The target is the putative dimethylsulfoniopropionate lyase DddL from Cereibacter sphaeroides.

Target sequence: MHSLSERVEQLRLNDCPDWLYLLHEFDALYRQGSDGGSRPIRTHRKRVRDSLALIVEANPAVNDRPPEVKPVTAHLGRALDLGERGAVQGMSRALARVAGRLTWEYGYEKVPKALARKYAYCEILGPRGPICAERLILGFVLFAPSTTYPQHSHKDIEESYISVAGAWSENDAAVHAPGSLILNRPGLEHRITTGDLSPCLLAYAWTGSEERLNQPGMKLSSPRKARIEKGI

Starting antibody Fv, numbered sequentially along each chain: VH: EVQLVQSGAEVKKPGESLKISCKASGYSFTSYWINWVRQMPGKGLEWMGRIYPGDSDTNYAGKFKDQVTISADKSISTAYLQWSSLKASDTAMYYCARLYHSWSYFDYWGQGTLVTVSS VL: DIQMTQSPSSLSASVGDRVTITCRASQDISYYLNWYQQKPGKAPKLLIYDASNLETGVPSRFSGSGSGTDFTFTISSLQPEDIATYYCQQYDNRPYTFGQGTKVEIK

Folding the sequences together gives this model.
Amino acid sequence: MHSLSERVEQLRLNDCPDWLYLLHEFDALYRQGSDGGSRPIRTHRKRVRDSLALIVEANPAVNDRPPEVKPVTAHLGRALDLGERGAVQGMSRALARVAGRLTWEYGYEKVPKALARKYAYCEILGPRGPICAERLILGFVLFAPSTTYPQHSHKDIEESYISVAGAWSENDAAVHAPGSLILNRPGLEHRITTGDLSPCLLAYAWTGSEERLNQPGMKLSSPRKARIEKGI
Amino acid sequence: EVQLVQSGAEVKKPGESLKISCKASGYSFTSYWINWVRQMPGKGLEWMGRIYPGDSDTNYAGKFKDQVTISADKSISTAYLQWSSLKASDTAMYYCARLYHSWSYFDYWGQGTLVTVSS
Amino acid sequence: DIQMTQSPSSLSASVGDRVTITCRASQDISYYLNWYQQKPGKAPKLLIYDASNLETGVPSRFSGSGSGTDFTFTISSLQPEDIATYYCQQYDNRPYTFGQGTKVEIK
């Protein structure tokens, strides 16, 4: 063993092939999209990919976070199995390699007990790590079957969800295939409803100012009533 | 068709008050930031501040904080910029502009309101 | 506050010339930089967002590049209707700040 490495060195992304592979799958997930999709969707996808590319190039710090589970994480194995059979199987494989290292949480706001048993999220990249970044947050949200999750819009953040596994619908509209994107735009009401038979795993991305991303709050209430422009 | 239509040119004397307007149409007024941008004669663009009409959250650039008031009336989809006591140095063109999405660029601009303050 | 320094402050060029304007930020702003065109007596108009993305309806002779602190705006073949003042603008942190502008003239 090299004696210089006995001093504690900061773990960096290039030393972490499983994290690198997961970020590659995030890039691939956001690369997919309709060339005929709306301008807000195309712009958002490009922002996520451009931000991610700059972050990866910088070889950022990777800080360990203690693994944490939530009641919903009992469904993670099934969600990964479903995702591996689907169109975005690379993401499911990449996530499976780090599944035991994930920190599942509810965010900073109080969560109703009924909902607390049906969802959780984990950050993969962002201000809280494990992959450190200040202008992008990437992660996953896991839902139990038969979950209705109201979303709220953020006035200073751009937020998206992409299906990795499981059936879900937005505002009782069409069921979304893996790779489909919801863009949570100001004034658009979003309600996620998952199917009755299987869990649902979504990837998420937040883009926003460094100031806002360092002070994130996830609210569980529904979006404001006013409508603006369609995102999808 | 998103539109921002500003009130007409103003000629004022130092010490007078003034409130200029920016009326929005073609989109949900309460869901986008409205920004105010100053352009002094022969000079560049300066961001003054913004308001989110849905909850009246307001931010100012430091040099304009306490110099102007930004407000909105969501019942008539109108944002306002006002001075309690104008100075000759307030002579400028003032634009309102909508911020694309949550934060990004100014995608739609008003036509501008020329304010002239002279004794 | 993030200071944006444009260069040059003015330039004169012939129709068909390649025109280059630079913009330097006082700190890293990633790619959160926009370019606007302002013709005399008119409101500014967005040309390029996020350093390199051309706004819908903007002619392809306009382009932008850069990230971090150094950004470049290019008109590949100057046209008479391109007489205007061009501004860079960062939106990484408030207050949002503009460069001082570059006046582009023919001849």

All structures and binding outcomes here are predictions from modelled complexes, not measurements.

## Candidate 1

Heavy-chain Ser102 hydrogen-bonds to the target backbone at His154 and Ile157, and light-chain Tyr49 to target Thr43. Heavy-chain Tyr32 only grazes target Arg185, while heavy-chain Ser28 has no lasting contact. What happens with heavy-chain S28L, Y32A and S102F plus light-chain Y49E?

Result: Predicted affinity falls, and the starting design stays. The antibody cannot be placed reliably on the target, so contacts offer no explanation.

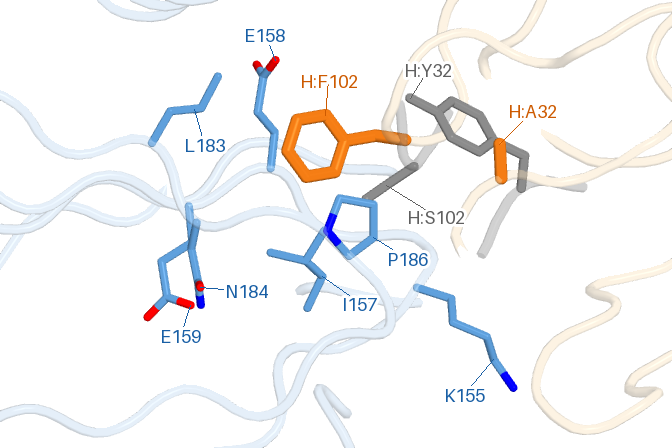
Heavy-chain S102F and Y32A near target Lys155, Ile157 and Pro186, with old side chains gray, new ones orange and target residues blue. Only one of the repeated predictions is pictured each time, with dashes for its possible hydrogen bonds; the description keeps to bonds found in a majority of the models.

## Candidate 2

On either side of heavy-chain Ser102 and its backbone bonds, heavy-chain His101 hydrogen-bonds to target Glu158 and heavy-chain Ser104 to target Arg47. How does this loop, CDR-H3, respond to H101D, S102N and S104D?

Result: The candidate is predicted to bind more weakly and is dropped. Its binding geometry is uncertain, and no single change can be blamed.

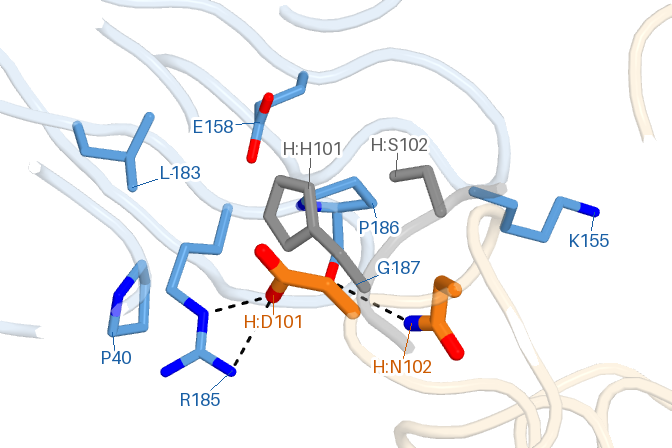
Heavy-chain H101D and S102N with target Lys155, Glu158, Arg185 and Pro186.

## Candidate 3

Heavy-chain Asp55 forms a salt bridge with target Lys155, heavy-chain Ser102 rests against target Asp156 and Ile157, and light-chain Asn53 hydrogen-bonds to target Lys46. What follows from heavy-chain D55W and S102I with light-chain N53Q?

Result: Predicted affinity decreases, leaving the start as the best design so far. No dependable complex emerges, though tryptophan's inability to form the salt bridge may contribute.

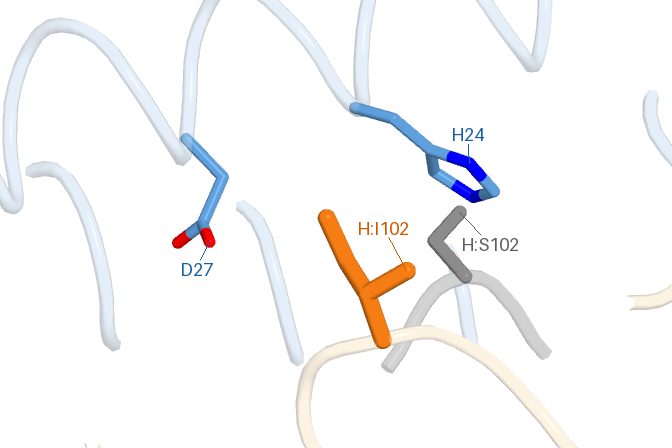
Heavy-chain S102I with target His24 and Asp27, the old binder overlaid on the new pose.

## Candidate 4

Heavy-chain His101 lies against target Glu158, Leu183, Arg185 and Pro186, and heavy-chain Ser102 bonds to the nearby backbone. Light-chain Ser30 touches target Arg135, while light-chain Tyr96 has no regular partner. What do heavy-chain H101D and S102D do alongside light-chain S30W and Y96W?

Result: Predicted affinity rises, and all these changes carry forward. Light-chain Trp30 spreads over target Ser51, Leu54, Ile55 and Arg135, while light-chain Trp96 stays unengaged. Heavy-chain Asp101 pairs with target Arg47, although it sits near the like-charged Glu158, and heavy-chain Asp102 bonds to the backbone of target Asp156. The covered hydrophobic patch and new salt bridge plausibly outweigh the hydrogen bonds that heavy-chain Trp33 loses, but neither is tested alone.

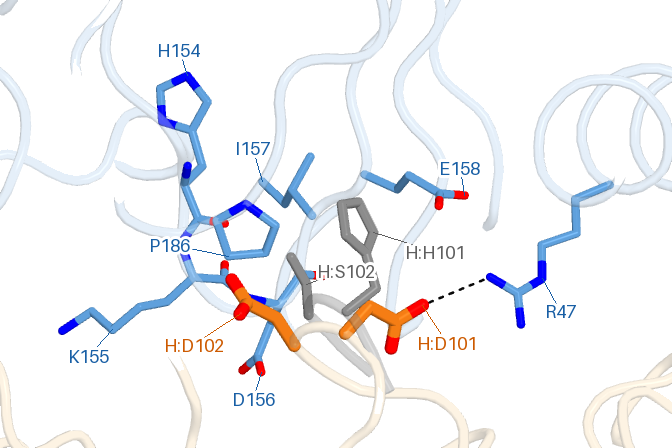
Heavy-chain S102D and H101D with target Arg47, Asp156 and Glu158.

## Candidate 5

Light-chain Tyr32, in CDR-L1, leans against target Arg135. What is the effect of light-chain Y32T alone?

Result: Predicted affinity falls sharply, so tyrosine stays. With no trustworthy complex, the reason is an inference: the ring may support the arginine or shape the surrounding antibody loops in a way that a small, branched threonine cannot.

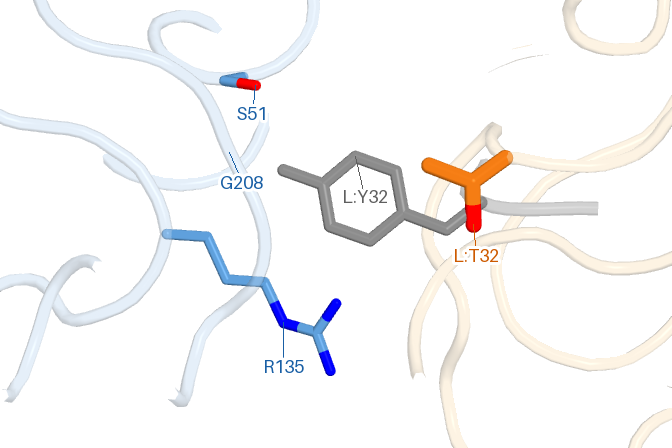
Light-chain Y32T with target Ser51, Arg135 and Gly208.

## Candidate 6

Heavy-chain Asp102 touches target Lys155, Asp156 and Pro186 and hydrogen-bonds to the Asp156 backbone. How does the longer, neutral side chain of heavy-chain D102Q fare?

Result: This candidate is predicted to bind far more tightly and becomes the best design so far. Glutamine loses the hydrogen bond but keeps the same neighbours and adds target Ile157. The likely benefit is the removal of a negative charge beside target Asp156 and Glu158.

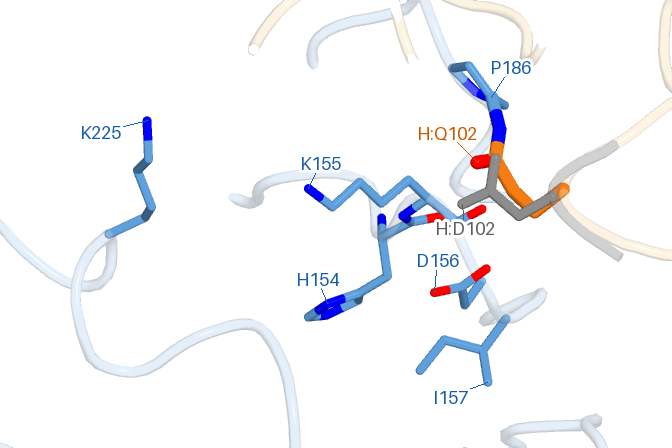
Heavy-chain D102Q with target Lys155, Asp156, Ile157 and Pro186.

## Candidate 7

Salt bridges join heavy-chain Asp55 to target Lys155, light-chain Glu55 to target Arg39, and light-chain Arg94 to target Glu211. What comes of heavy-chain D55W with light-chain E55W and R94K?

Result: The candidate is far inferior by the score and is discarded. Its placement is unreliable. Lysine preserves a positive charge, so replacing the paired acids with bulky rings is the likelier cause, though this is unproven.

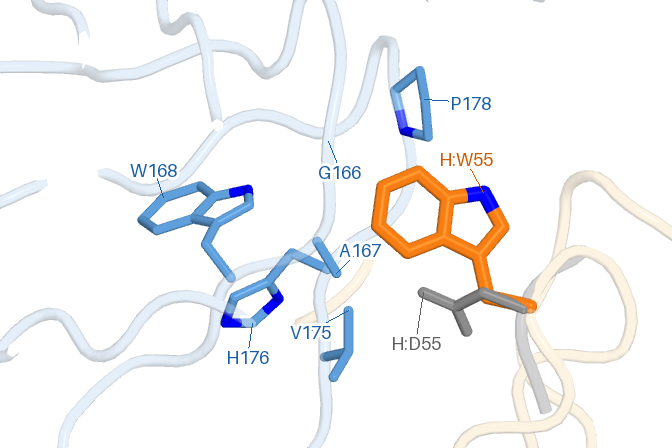
Heavy-chain D55W with target Trp168, Val175 and His176, the old binder overlaid on the new pose.

## Candidate 8

In the heavy chain, Tyr100 bonds through its backbone to target Arg185, Gln102 lies against target Lys155 to Ile157, and Asn59 and Arg98 lack stable contacts. Light-chain Ser52 brushes target Lys46. What if heavy-chain N59D, R98K, Y100W and Q102S join light-chain S52D?

Result: Predicted affinity increases slightly, and the set is kept. Heavy-chain Trp100 retains the backbone bond and reaches target Arg39, Pro40 and Thr43, while light-chain Asp52 forms a salt bridge with target Lys46. Either addition along this helix could explain the gain. Heavy-chain Ser102 bonds to the backbone of target Lys155, and the other new residues stay unengaged.

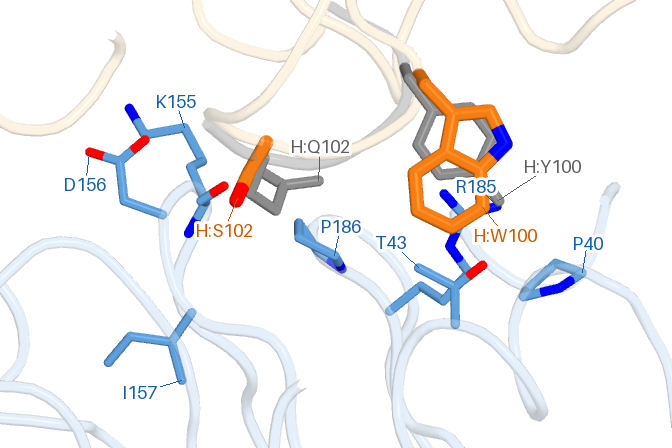
Heavy-chain Q102S and Y100W with target Pro40, Thr43, Lys155 and Arg185.

## Candidate 9

Heavy-chain Ser102 holds the backbone of target Lys155, and heavy-chain Tyr105 hydrogen-bonds to target Arg39. Heavy-chain Asp59 and Tyr108 have no consistent target partner. Where do heavy-chain D59N, S102K, Y105H and Y108S lead?

Result: Slightly superior by the score, this becomes the best design so far. Heavy-chain Lys102 hydrogen-bonds to target Ser153 and the backbone of His154, Ile157 and Asn184. That network may offset the bond lost at heavy-chain position 105, where histidine only skims target Arg47.

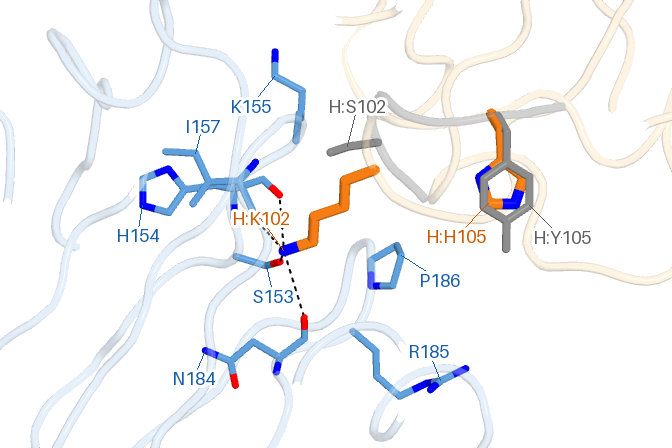
Heavy-chain S102K and Y105H with target Ser153, His154, Ile157 and Asn184.

## Candidate 10

Heavy-chain Lys102 holds that network, while light-chain Asp52 pairs with target Lys46 and light-chain Asn53 rests against it. How does heavy-chain K102S perform with light-chain D52S and N53Y?

Result: Predicted affinity is about the same, and nothing is adopted. The salt bridge disappears, and light-chain Tyr53 lies against target Lys46. Heavy-chain Ser102 still bonds to the target backbone at His154 and Ile157, suggesting that lysine's larger network is dispensable.

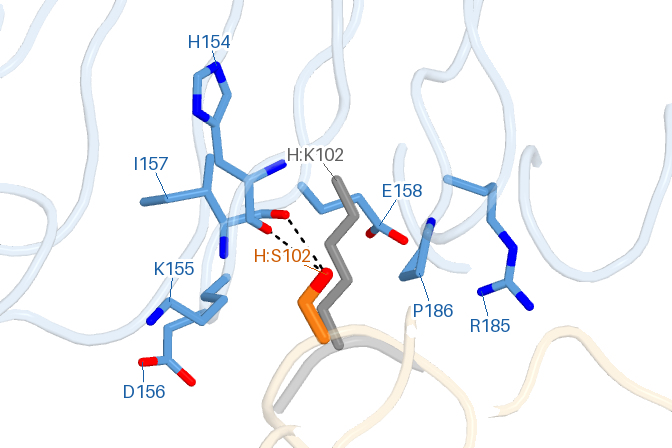
Heavy-chain K102S with target His154, Asp156 and Ile157.

## Candidate 11

Heavy-chain Ser31, in CDR-H1, touches target Pro186, as does the extensively bonded heavy-chain Lys102. What happens with heavy-chain S31N and K102S?

Result: Predicted affinity holds level, so the best design so far stands. Heavy-chain Asn31 meets target Leu188, and heavy-chain Ser102 bonds to the backbone of target Asp156 and Ile157. Elsewhere, contacts gained with target Arg39, Thr43 and Arg185 may balance those lost with Lys155.

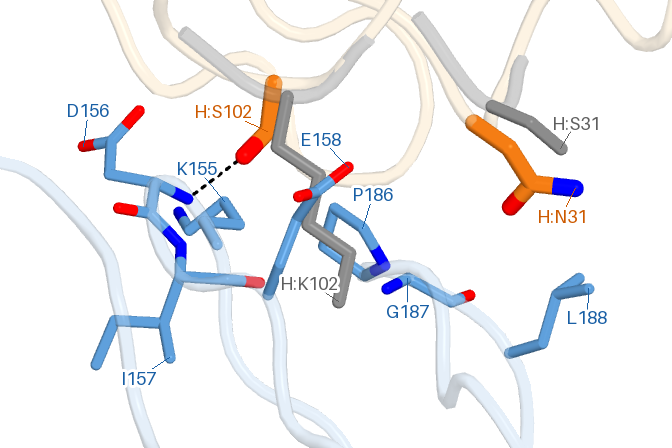
Heavy-chain K102S and S31N with target Asp156, Ile157, Pro186 and Leu188.

## Candidate 12

Heavy-chain Ser31 and Lys102 still flank target Pro186, and light-chain Asp92 forms a salt bridge with target Arg135. What do heavy-chain S31Y and K102S bring with light-chain D92N?

Result: There is little difference in predicted affinity, and the changes are set aside. Heavy-chain Tyr31 covers target Pro186, Gly187 and Lys230, heavy-chain Ser102 bonds to the backbone of target Asp156, and light-chain Asn92 hydrogen-bonds to target Arg135. The extra surface may merely offset lost salt bridges, including that between heavy-chain Arg50 and target Asp156.

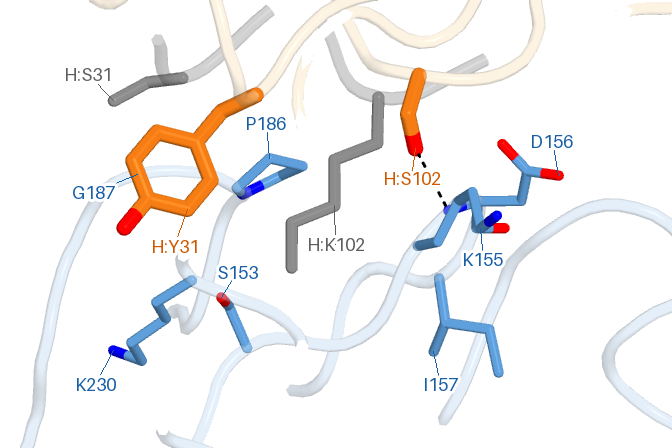
Heavy-chain K102S and S31Y with target Asp156, Pro186, Gly187 and Lys230.

## Candidate 13

Heavy-chain Tyr32 now sits against target Pro186, and light-chain Asn53 against target Lys46. How do heavy-chain Y32K and light-chain N53Y affect the design?

Result: Predicted affinity hardly moves, and neither change is kept. Heavy-chain Lys32 finds no lasting partner, while light-chain Tyr53 settles on target Arg39 and Thr43. The loss and gain may cancel.

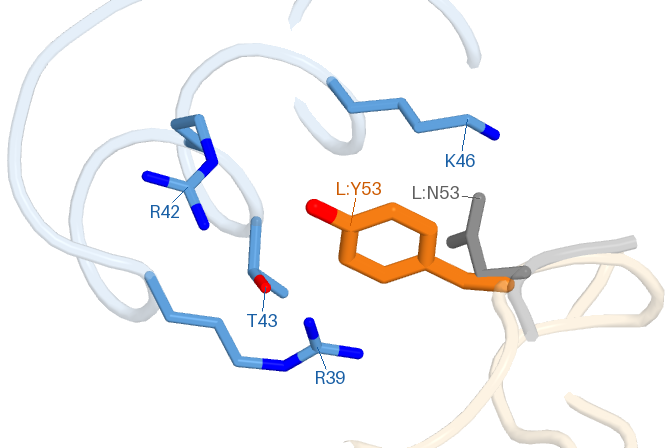
Light-chain N53Y with target Arg39, Arg42, Thr43 and Lys46.

## Candidate 14

Heavy-chain Lys102 hydrogen-bonds to target Ser153, His154, Ile157 and Asn184, and light-chain Asp92 pairs with target Arg135. What is the effect of removing both charges through heavy-chain K102A and light-chain D92N?

Result: The candidate is predicted to bind slightly more tightly, and both changes carry forward. Alanine simply nestles against target Asp156 and Ile157, asparagine hydrogen-bonds to target Arg135, and heavy-chain Trp100 regains its backbone bond to target Arg185. Perhaps lysine's bonds barely repay the cost of stripping water from its charge, although the changes are not separated here.

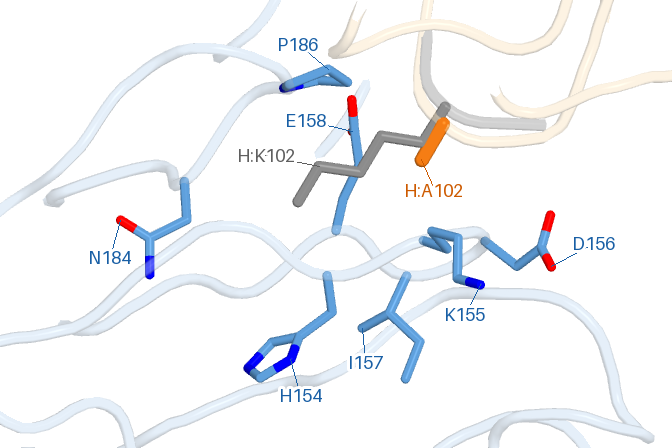
Heavy-chain K102A with target His154, Asp156, Ile157 and Asn184.

## Candidate 15

Heavy-chain Gly54, in CDR-H2, makes no persistent target contact. What does adding an acid through heavy-chain G54D do?

Result: Predicted affinity is essentially unchanged, and glycine stays. Aspartate does not engage the target either, which probably explains the outcome. Elsewhere, heavy-chain Asp57 gains a salt bridge with target Arg212, while contacts with target Arg39 and Arg135 are lost.

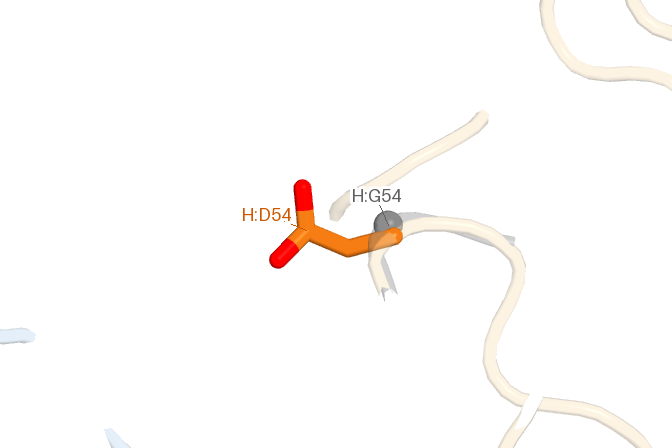
Heavy-chain G54D, with no target residue near enough to draw.

## Candidate 16

Heavy-chain Tyr32 rests on target Pro186, and light-chain Ile29 just reaches target Arg135. What follows from heavy-chain Y32I and light-chain I29Y?

Result: Predicted affinity decreases, and the pair is rejected. Heavy-chain Ile32 loses the proline contact, and light-chain Tyr29 still only grazes the arginine. Candidate 13 loses the same proline contact without a net penalty, so that loss may not be the whole explanation. The new side chains might also disturb their own loops.

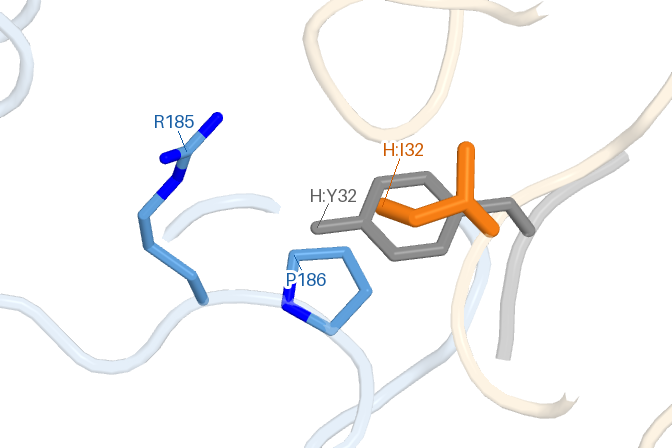
Heavy-chain Y32I with target Arg185 and Pro186.

## Candidate 17

Heavy-chain Trp33 lies across target Lys155 and Asp156 and hydrogen-bonds to the latter. Heavy-chain Ala102 touches target Asp156 and Ile157. How do the amides of heavy-chain W33Q and A102N fare?

Result: The candidate is predicted to bind far more weakly and is dropped. Heavy-chain Gln33 scarcely reaches target Asp156, heavy-chain Asn102 bonds to the backbone of target Pro186, and heavy-chain Arg50 loses its salt bridge with target Asp156. Removing the broad ring plausibly loosens the hold on this target loop, though asparagine may share the blame.

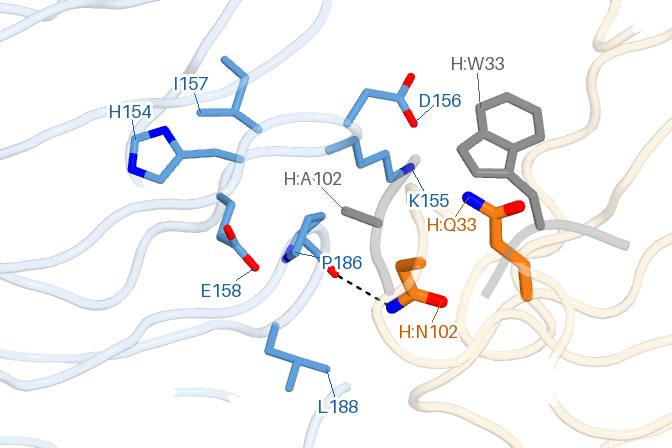
Heavy-chain A102N and W33Q with target Lys155, Asp156 and Pro186.

## Candidate 18

Heavy-chain Ser104 hydrogen-bonds to target Arg47, and light-chain Asn92 to target Arg135. What happens with heavy-chain S104T and light-chain N92D?

Result: Predicted affinity rises slightly, and both changes are kept. Threonine preserves the hydrogen bond and also presses against target Arg47, presumably thanks to its extra methyl group. Aspartate restores the salt bridge with target Arg135 but lies near the like-charged Glu210. Either change could supply the gain.

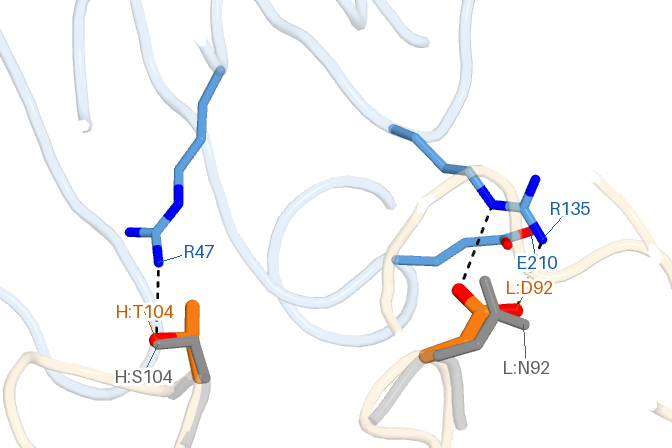
Light-chain N92D and heavy-chain S104T with target Arg47, Arg135 and Glu210.

## What the predictions favor

Candidate 18 is the best design overall, with a confidently modelled interface and far higher predicted affinity than the start. It carries heavy-chain R98K, Y100W, H101D, S102A, S104T, Y105H and Y108S, and light-chain S30W, S52D and Y96W.

Final design: VH: EVQLVQSGAEVKKPGESLKISCKASGYSFTSYWINWVRQMPGKGLEWMGRIYPGDSDTNYAGKFKDQVTISADKSISTAYLQWSSLKASDTAMYYCAKLWDAWTHFDSWGQGTLVTVSS VL: DIQMTQSPSSLSASVGDRVTITCRASQDIWYYLNWYQQKPGKAPKLLIYDADNLETGVPSRFSGSGSGTDFTFTISSLQPEDIATYYCQQYDNRPWTFGQGTKVEIK

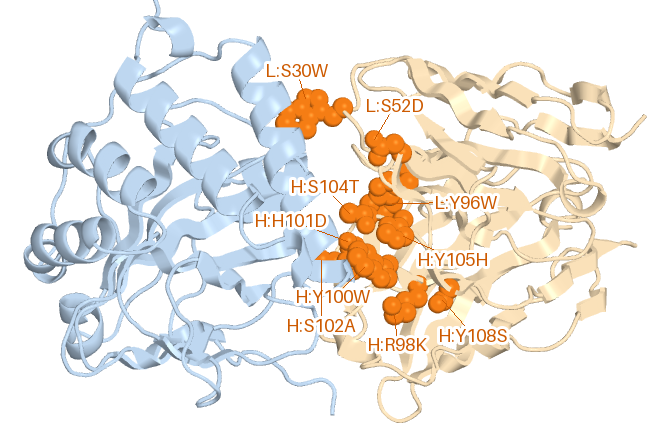
The whole final complex, with the target pale blue, the binder pale orange and side chains that differ from the start as orange spheres.

The predictions favor acids facing the target's basic residues: heavy-chain Asp55 and Asp57 at Lys155, heavy-chain Asp101 and light-chain Asp50 at Arg47, light-chain Asp52 at Lys46, and light-chain Glu55 at Arg39. In turn, heavy-chain Arg50 and light-chain Arg94 meet target Asp156 and Glu211, and a small hydroxyl side chain at heavy-chain position 104 suits target Arg47.

Aromatic rings supply much of the modelled contact surface. Heavy-chain Trp33 covers target Lys155 and Asp156, heavy-chain Trp103 covers target Thr207 to Ser209, and heavy-chain Trp100 joins light-chain Trp30 and Tyr31 along the target's helical stretch from Pro40 to Ile55. Most of these roles rest on contacts or grouped changes.

The clearest lessons come from single changes. The predictions strongly favor tyrosine over threonine at light-chain position 32, even though it makes no steady contact in the final complex, and glutamine over aspartate at heavy-chain position 102. Alanine, serine and lysine also serve at the latter site, whereas phenylalanine, isoleucine and asparagine appear only in combinations predicted to bind more weakly. Overall, the predictions favor keeping negative charge away from that position, preserving the rings of heavy-chain Trp33 and light-chain Tyr32, and avoiding bulky replacements for the paired acids.